Designing an antibody Fv against a Mobilicoccus DUF3263 protein

The target was a DUF3263 domain-containing protein from Mobilicoccus: MRRPYRSPGLSDRDREVIEIERRWGPGPSATPMKLDEAQERLGLDARSYTLVVNSLIDDPSAHAADPETMASLRQIRDAHRERHRPN

The starting binder was an antibody Fv: VH: EVQLVESGGGVVQPGRSLRLSCAASGFTFSKYRMHWVRQAPGKGLEWVAVIYKNGSNKYYADSVKGRFTISRDNSKSTLYLQMNNLRAEDTAVYYCARNYRERRGGRTISIYAIGYWGQGTLVTVSS VL: QSVLTQPPSVSAAPGQKVTISCSGSSSNIENLDVSWYQQLPGTAPKLLIYDNNKRPSGIPDRFSGSKSGTSATLGITGLQTGDEADYYCGTPDSSTGGFVFGGGTKLTVL

Modelled complex:
Amino acid sequence: MRRPYRSPGLSDRDREVIEIERRWGPGPSATPMKLDEAQERLGLDARSYTLVVNSLIDDPSAHAADPETMASLRQIRDAHRERHRPN
Amino acid sequence: EVQLVESGGGVVQPGRSLRLSCAASGFTFSKYRMHWVRQAPGKGLEWVAVIYKNGSNKYYADSVKGRFTISRDNSKSTLYLQMNNLRAEDTAVYYCARNYRERRGGRTISIYAIGYWGQGTLVTVSS
Amino acid sequence: QSVLTQPPSVSAAPGQKVTISCSGSSSNIENLDVSWYQQLPGTAPKLLIYDNNKRPSGIPDRFSGSKSGTSATLGITGLQTGDEADYYCGTPDSSTGGFVFGGGTKLTVL
Repeated sequence: MRRPYRSPGLSDRDREVIEIERRWGPGPSATPMKLDEAQERLGLDARSYTLVVNSLIDDPSAHAADPETMASLRQIRDAHRERHRPN
Repeated sequence: EVQLVESGGGVVQPGRSLRLSCAASGFTFSKYRMHWVRQAPGKGLEWVAVIYKNGSNKYYADSVKGRFTISRDNSKSTLYLQMNNLRAEDTAVYYCARNYRERRGGRTISIYAIGYWGQGTLVTVSS
Repeated sequence: QSVLTQPPSVSAAPGQKVTISCSGSSSNIENLDVSWYQQLPGTAPKLLIYDNNKRPSGIPDRFSGSKSGTSATLGITGLQTGDEADYYCGTPDSSTGGFVFGGGTKLTVL
């Protein structure tokens, strides 16, 4: 069993969201599985899950708990923003 | 107790269609991922399809994409597999299966392992 | 070719230990949880190990599971003739959204 250690300042829900992202990885084909797991395990709908993930990308406690997962999510977000940047 | 009872198997000619059913009891059907898994005679297990609990997400093995459709009716606690354009290589025992669940920290959570299996229904595709 | 690779057969004498390997990838064994299934002759499969190393109620502790990297292992100690069966590893697979089984391992108790 793999579990991140408990970081101060994260709720149990936050830690479970980070774990969902870790398990399924960053690929866009994984999004439906993540949303199904979020609904099944946490009772979060797609909008709520997305909002939690977005808040964790900028949360230092999330980065302390799982640096690799959070760095990947941040990199994807930053790459998307760069492609849509006006010249 | 969890029970899964498959039906609808039989002998059919290639190119024909067949619909399998799985009657579920002993658990709240709408809360579970459901699978079809098949096993050709003398061969190993081959995962066929999964349907998530709300019925919106479905995934299939490449060998059956475009020919098979998994579906569920939560009001009847029944899982289905519609099999079209059947081929000889579809000959197998077809198992209905349900994910495992565990109590963890006062909650009951779904586990991806396939925890309960029916006894299977035989489909034979033969000329 | 199975996504998850298992040896086709293993054998050992009663009372001995046997291990069965399962080799996969980062889209399954490495990052997702492994389960093991026992199929006795003429019966439906039964869940033996879930979440890499946990046993459902009723499974004796001589069955154990572990994983490292992209490889998982089922261990059976105190081997009994009733353990003669086919054994399958399985995982979800994040690249496809589905589930995958290994090709299976036939255990013979000599």

The site was a largely helical surface, with acidic D36, E37 and E40, basic R22, R23 and R41, and nonpolar W24, P32 and M33. Numbering runs sequentially along each chain rather than by an antibody scheme; binder residues carry VH or VL, and all others belong to the target. Every structure and every change in binding was predicted, not measured.

At the start, VH Y112 and VL L32, P92 and S94 gathered around W24. VL D33 formed a salt bridge with R23, as VH R107 did with E16, while VH Y52 lay against D36 and VH Y59 against P32. Each candidate was made from the best design so far, called the parent, and compared with it.

The first candidate, with VH K53R and VH S110T, showed improved predicted binding. In CDR-H2, lysine had only grazed Q39 and E40, whereas arginine's broad guanidinium group formed salt bridges with D36 and E40. In CDR-H3, serine had rested on E40; threonine hydrogen-bonded to it and added backbone hydrogen bonds with E40 and R41. Either mutation could explain the gain, and both were carried forward.

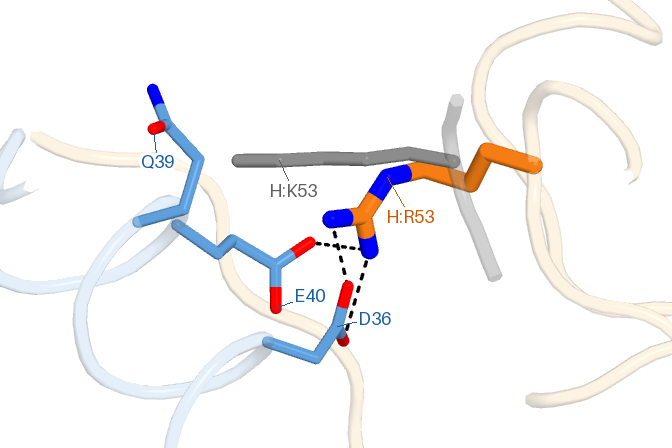
VH K53R near D36, Q39 and E40, with the old side chain gray, the new one orange and target residues blue. The close-ups each come from a single predicted structure, whose polar contacts are dashed; the discussion ignores those that don't recur across predictions.

Think of VH R107T with VL G98E as a large downgrade to predicted binding. In the parent, VH R107 of CDR-H3 lay along R41 and hydrogen-bonded to its backbone, and VL G98 of CDR-L3 just reached M33. The candidate had no reliable pose, so lost arginine contacts and crowding by glutamate were only possible causes. The parent stayed.

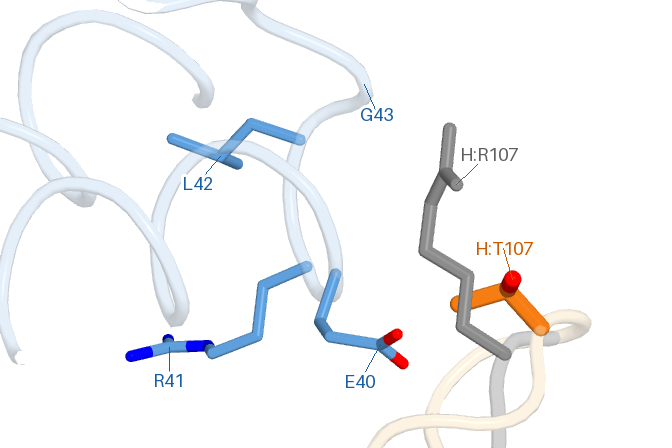
VH R107T near target E40, R41, L42 and G43.

As far as predicted binding went, VH Y59D with VL L32S was severely detrimental. The CDR-H2 tyrosine had covered P32, and the CDR-L1 leucine had lain against R23 and W24. Small polar replacements plausibly removed useful nonpolar surface, but the candidate could not be placed with confidence and was dropped.

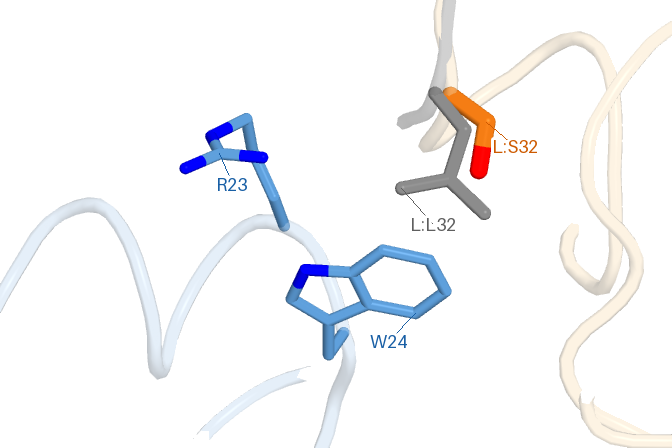
VL L32S, laid onto the parent's pose, beside target R23 and W24.

When VH R33Y and VL N31R were assessed together, the candidate was predicted to outperform the parent. In CDR-H1, a salt bridge with D36 gave way to a tyrosine that both packed against D36 and hydrogen-bonded to it. In CDR-L1, arginine kept asparagine's contact with R23 but lost its hydrogen bond to R22. Elsewhere, VH Y59 gained a hydrogen bond to the S29 backbone, VH Y112 lost its bond to E37, and VH R104 approached the similarly charged R41. These mixed changes singled out neither mutation, and both were kept.

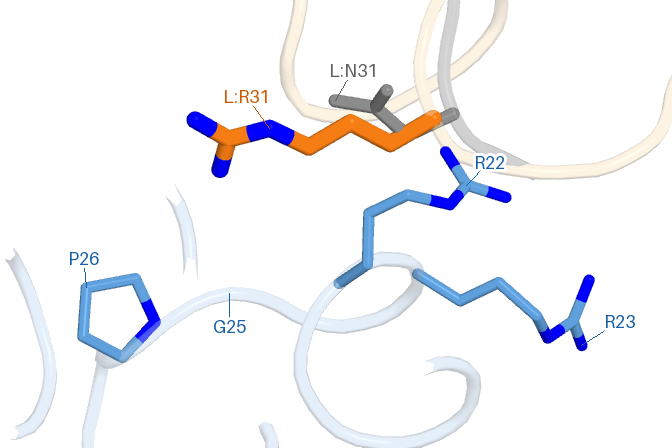
VL N31R near target R22, R23, G25 and P26.

Relative to the parent, VH Y59V with VL P92V seemed to leave modelled complex formation about the same. The CDR-H2 valine lost the bond to S29, while the CDR-L3 valine sat against W24 as proline had. Gains elsewhere, including VH Y33 against M33 and a restored bond from VH Y112 to E37, may have compensated. Neither mutation was adopted.

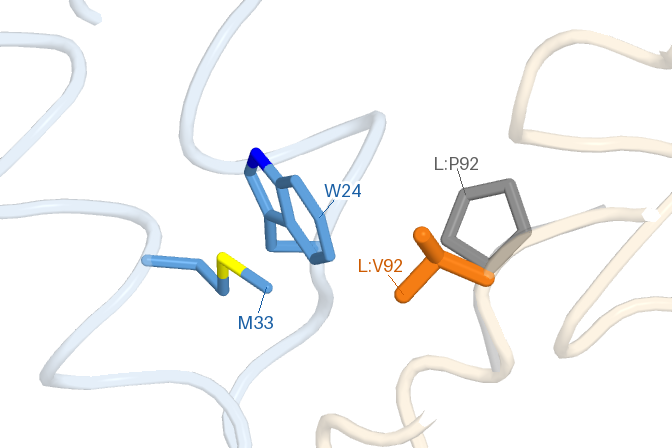
VL P92V beside target W24 and M33.

Had VH T110H and VL G97K gone ahead, the parent would have been the better binder by far, according to the prediction. No dependable pose emerged. A bulky histidine may have disrupted threonine's hydrogen bonding with E40 and R41, or lysine may have fitted poorly where the CDR-L3 glycine had skimmed S29 and M33.

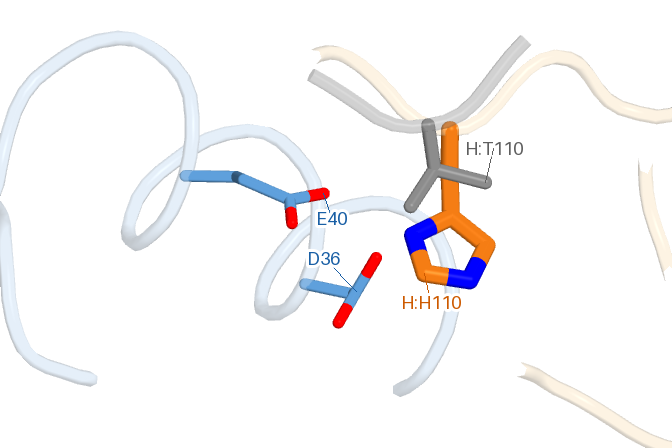
VH T110H near target D36 and E40.

The VL L32M candidate showed greatly reduced predicted binding and was discarded. Methionine touched R23 and W24 just as leucine had. Farther away, VH Y52 moved from P32 to D36, VH Y59 traded its S29 bond for contact with M33, and VH R107 stopped packing against R41. Branched leucine may have seated the binder better than flexible methionine, although the contacts did not explain so large a loss.

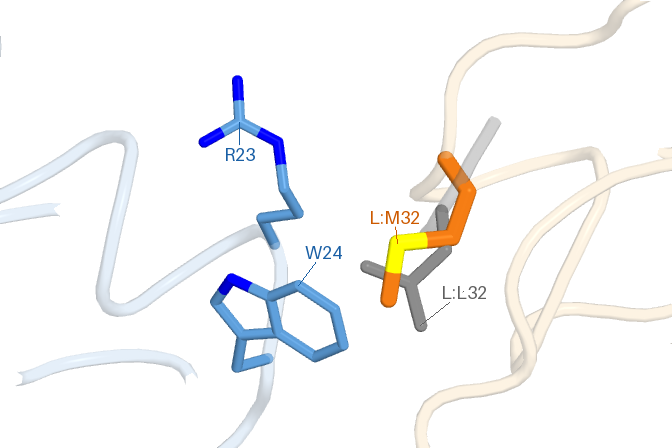
VL L32M beside target R23 and W24.

VH R53N with VL L32K amounted to a large downgrade in computed binding, and the parent stood. The candidate had no trustworthy pose. Neutral asparagine could not reproduce arginine's salt bridges with D36 and E40, and lysine would bring positive charge toward R23 where leucine had packed. Either might have been enough.

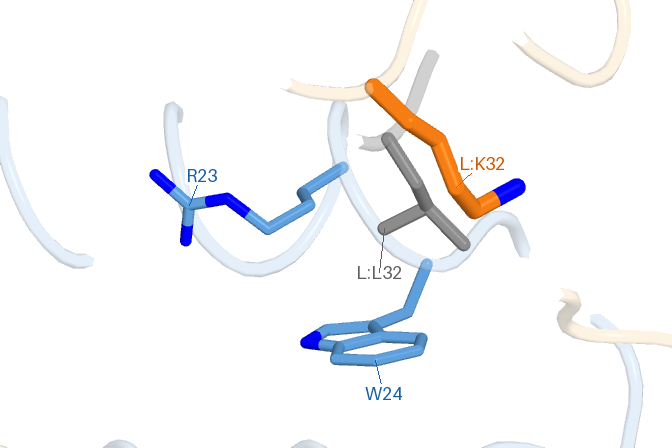
VL L32K beside target R23 and W24.

For expected binding, VH T110S with VL R31W was strongly detrimental, and neither was kept. Returning to serine removed a methyl group that may have steadied CDR-H3 against E40 and R41, while tryptophan put a rigid ring where arginine had lain along R23. With no credible pose, the cause remained open.

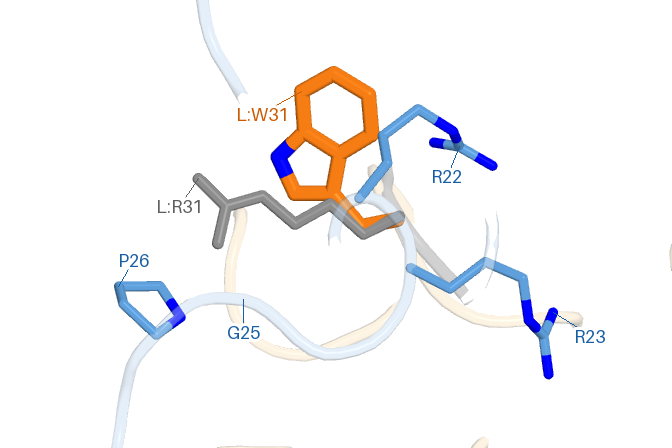
VL R31W, laid onto the parent's pose, near target R22, R23, G25 and P26.

VH Y52L was assessed alone and outperformed the parent in the prediction. This CDR-H2 tyrosine had by then settled against P32 and M33, and leucine kept those contacts. In addition, VH Y33 and VH Y59 now reached M33, and VL R31 gained a backbone hydrogen bond with R22. The smaller hydrophobic side chain probably let its neighbors close around the nonpolar patch. This candidate became the parent.

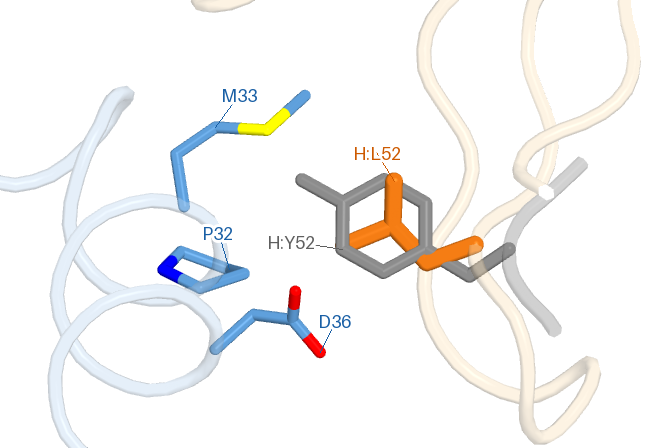
VH Y52L near target P32, M33 and D36.

Relative to that parent, VH R107T with VH T110V seemed to disfavor modelled complex formation. Shortening VH R107 removed its contact with R41. Valine, shaped like threonine but lacking a hydroxyl, preserved the backbone bonds with E40 and R41 and lost the side-chain bond to E40. Either loss could have mattered, and the pair was set aside.

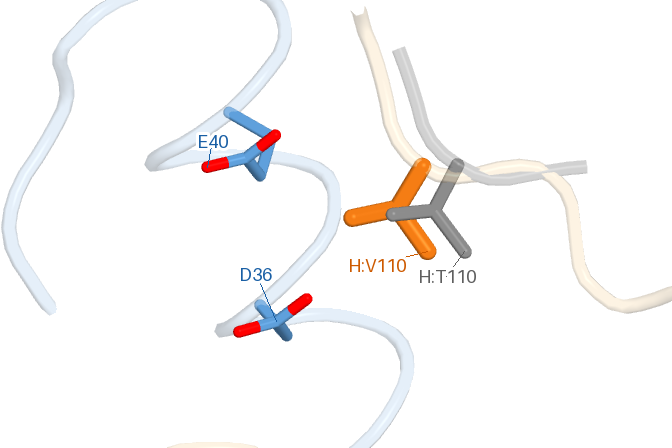
VH T110V near target D36 and E40.

Had VH I109Q gone ahead, the parent would have been roughly matched in predicted binding. Glutamine leaned on R41 as the CDR-H3 isoleucine had, although VH R107 no longer packed there. This contact apparently did not require a strictly hydrophobic side chain. Isoleucine stayed.

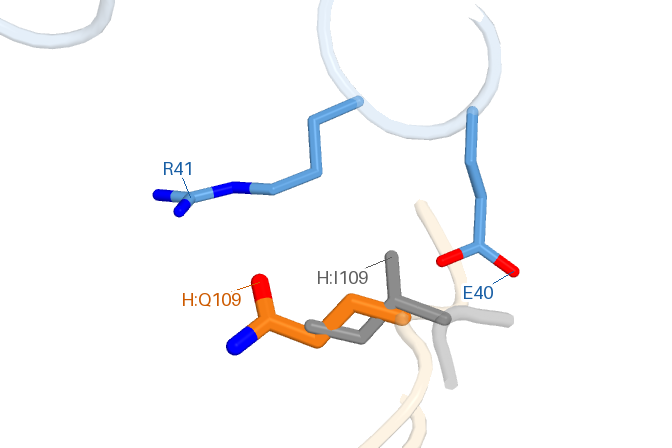
VH I109Q beside target E40 and R41.

The VH L52R candidate showed reduced computed binding. Arginine kept contact with P32 and gained a salt bridge with D36, but both it and VH Y59 lost M33, and VL R31 lost its backbone bond with R22. Nonpolar packing here seemed to be worth more than another charge pair, and leucine was retained.

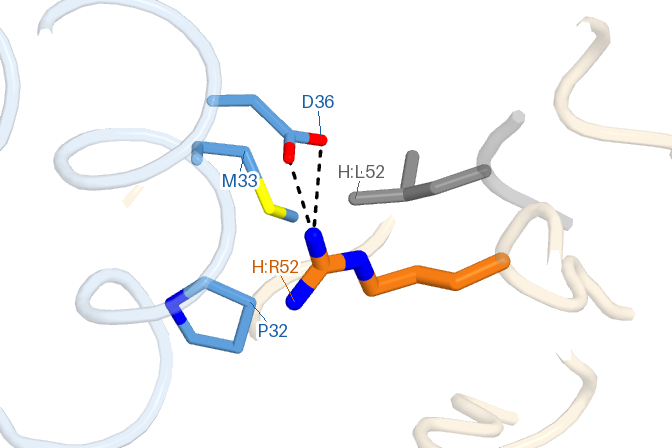
VH L52R near target P32, M33 and D36.

Think of VL P92Q as an upgrade to predicted binding. Proline had simply rested against W24, whereas glutamine, with its polar amide, hydrogen-bonded to the W24 backbone. The pose also shifted: VH K31 gained a salt bridge with E40, VH Y33 reached W24 and VH R53 packed against D36, while VH T110 gave up its bonds with E40 and R41. The benefit probably reflected this rearrangement as well as the new bond. The mutation was carried forward.

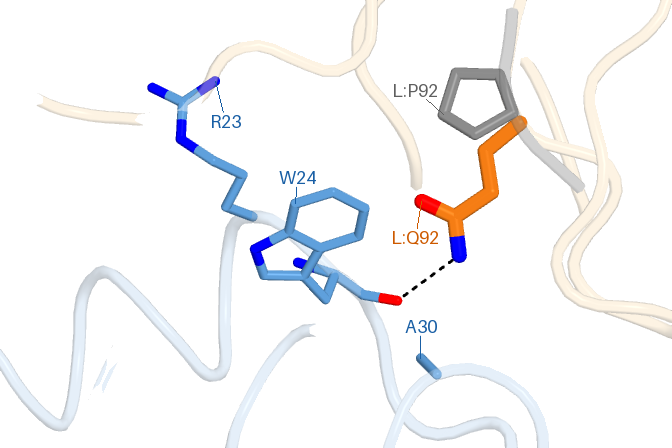
VL P92Q, with the old binder laid onto the new pose, near target R23, W24 and A30.

As far as modelled binding went, VH R104D with VH Y112N, both in CDR-H3, was about neutral. Arginine had sat close to the like-charged R23, and aspartate made no lasting target contact. Asparagine still touched W24, as tyrosine had. Relief of repulsion may have offset the loss of the ring, or neither change mattered much. The parent was retained.

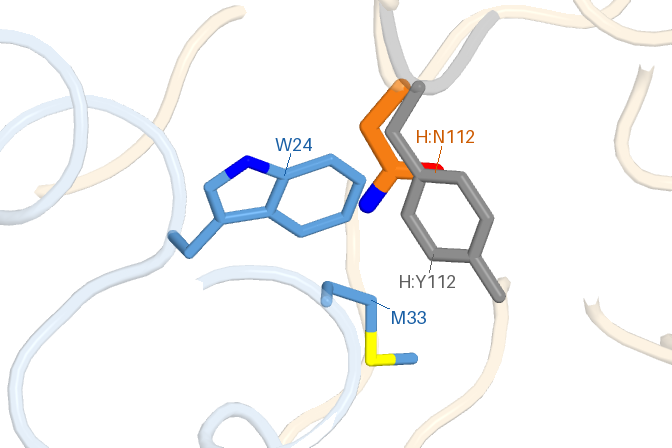
VH Y112N beside target W24 and M33.

On assessment, VH I109R with VL S94Y was predicted to underperform the parent by a wide margin. Arginine stayed against R41 and paired with E19, but also came near the positive R23. In CDR-L3, tyrosine exchanged serine's backbone hydrogen bond with S29 for contact with P26. Salt bridges from VH K31 to E40 and from VH R53 to E37 disappeared, suggesting that the new contacts cost established ones. The pair was dropped.

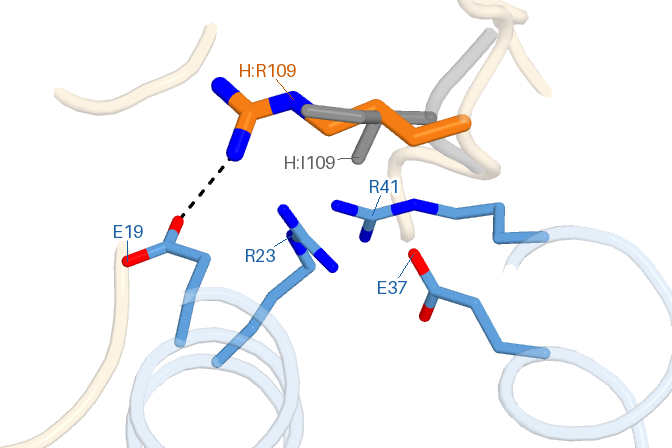
VH I109R near target E19, R23, E37 and R41.

Relative to the parent, VL T96L seemed to leave predicted complex formation essentially unaffected. This CDR-L3 threonine had no persistent contact with the target, and leucine only brushed S29, probably too lightly for its hydrophobic surface to count. It was not adopted.

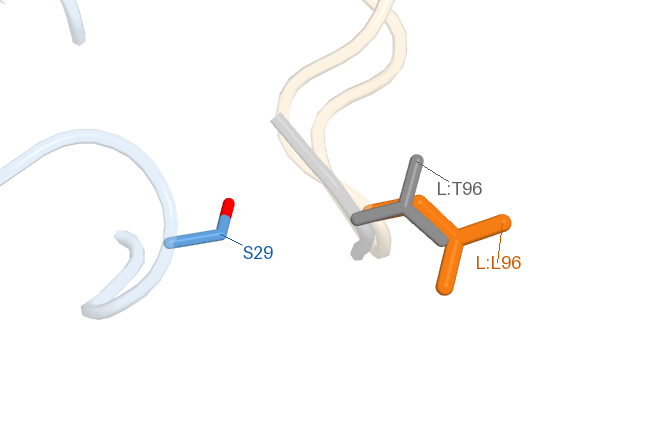
VL T96L near target S29.

Had VH I111Q and VL S94T gone ahead, the parent would have remained much the better predicted binder. Glutamine in CDR-H3 lost isoleucine's faint contact with R23, and threonine lay against W24 instead of bonding with S29. The pose shifted, restoring bonds from VH T110 to E40 but undoing the VH K31, Y33 and R53 contacts that had arrived with VL P92Q. That reversal may explain the loss, though neither mutation was tested alone.

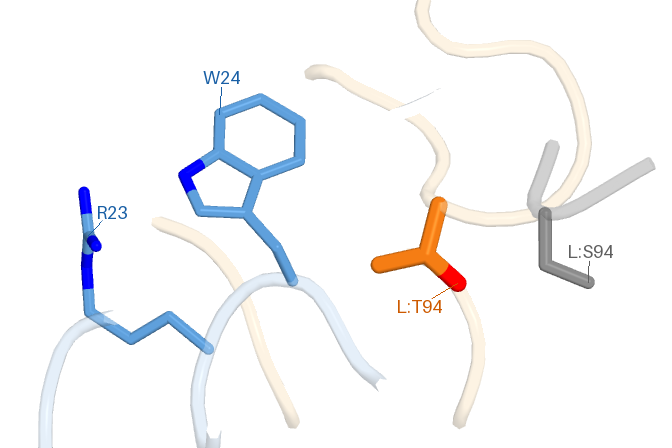
VL S94T near target R23 and W24.

The best design overall carried VH R33Y, Y52L, K53R and S110T with VL N31R and P92Q. It had a confidently modelled interface and was predicted to bind far better than the starting Fv.

Its sequence was: VH: EVQLVESGGGVVQPGRSLRLSCAASGFTFSKYYMHWVRQAPGKGLEWVAVILRNGSNKYYADSVKGRFTISRDNSKSTLYLQMNNLRAEDTAVYYCARNYRERRGGRTITIYAIGYWGQGTLVTVSS VL: QSVLTQPPSVSAAPGQKVTISCSGSSSNIERLDVSWYQQLPGTAPKLLIYDNNKRPSGIPDRFSGSKSGTSATLGITGLQTGDEADYYCGTQDSSTGGFVFGGGTKLTVL

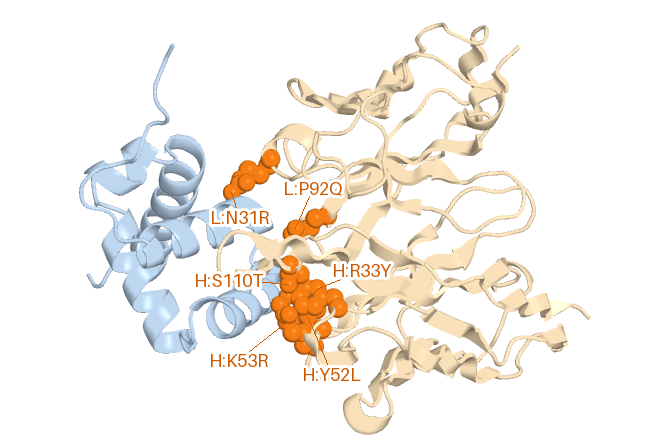
The whole final complex, with the target pale blue, the binder pale orange and side chains that differ from the start as orange spheres.

Taken together, the predictions favored positive and hydrogen-bonding side chains opposite the target's acidic helix. In the final pose, VH R53 paired with D36 and E37, VH K31 paired with E40, VH Y33 bonded to D36, and VH T110 bonded to E37. Over P32 and M33, they favored the compact, nonpolar VH L52. At W24, they favored a polar partner for the backbone, VL Q92, with VH Y33, T110 and Y112 packed around the residue. Among the retained mutations, only VH Y52L and VL P92Q improved predicted binding when tested alone. The basic R22 and R23 were met by acidic VL D33, with VL D51 also pairing with R23, while VL R31 bonded to the backbone of E21 and R22.

The predictions also favored keeping leucine at VL 32, threonine at VH 110 and a small serine at VL 94. Every candidate that replaced them fared worse, although only VL L32M isolated the effect. Arginine at VH 52 was likewise one to avoid, since on this target a new salt bridge did not appear to repay the loss of established contacts.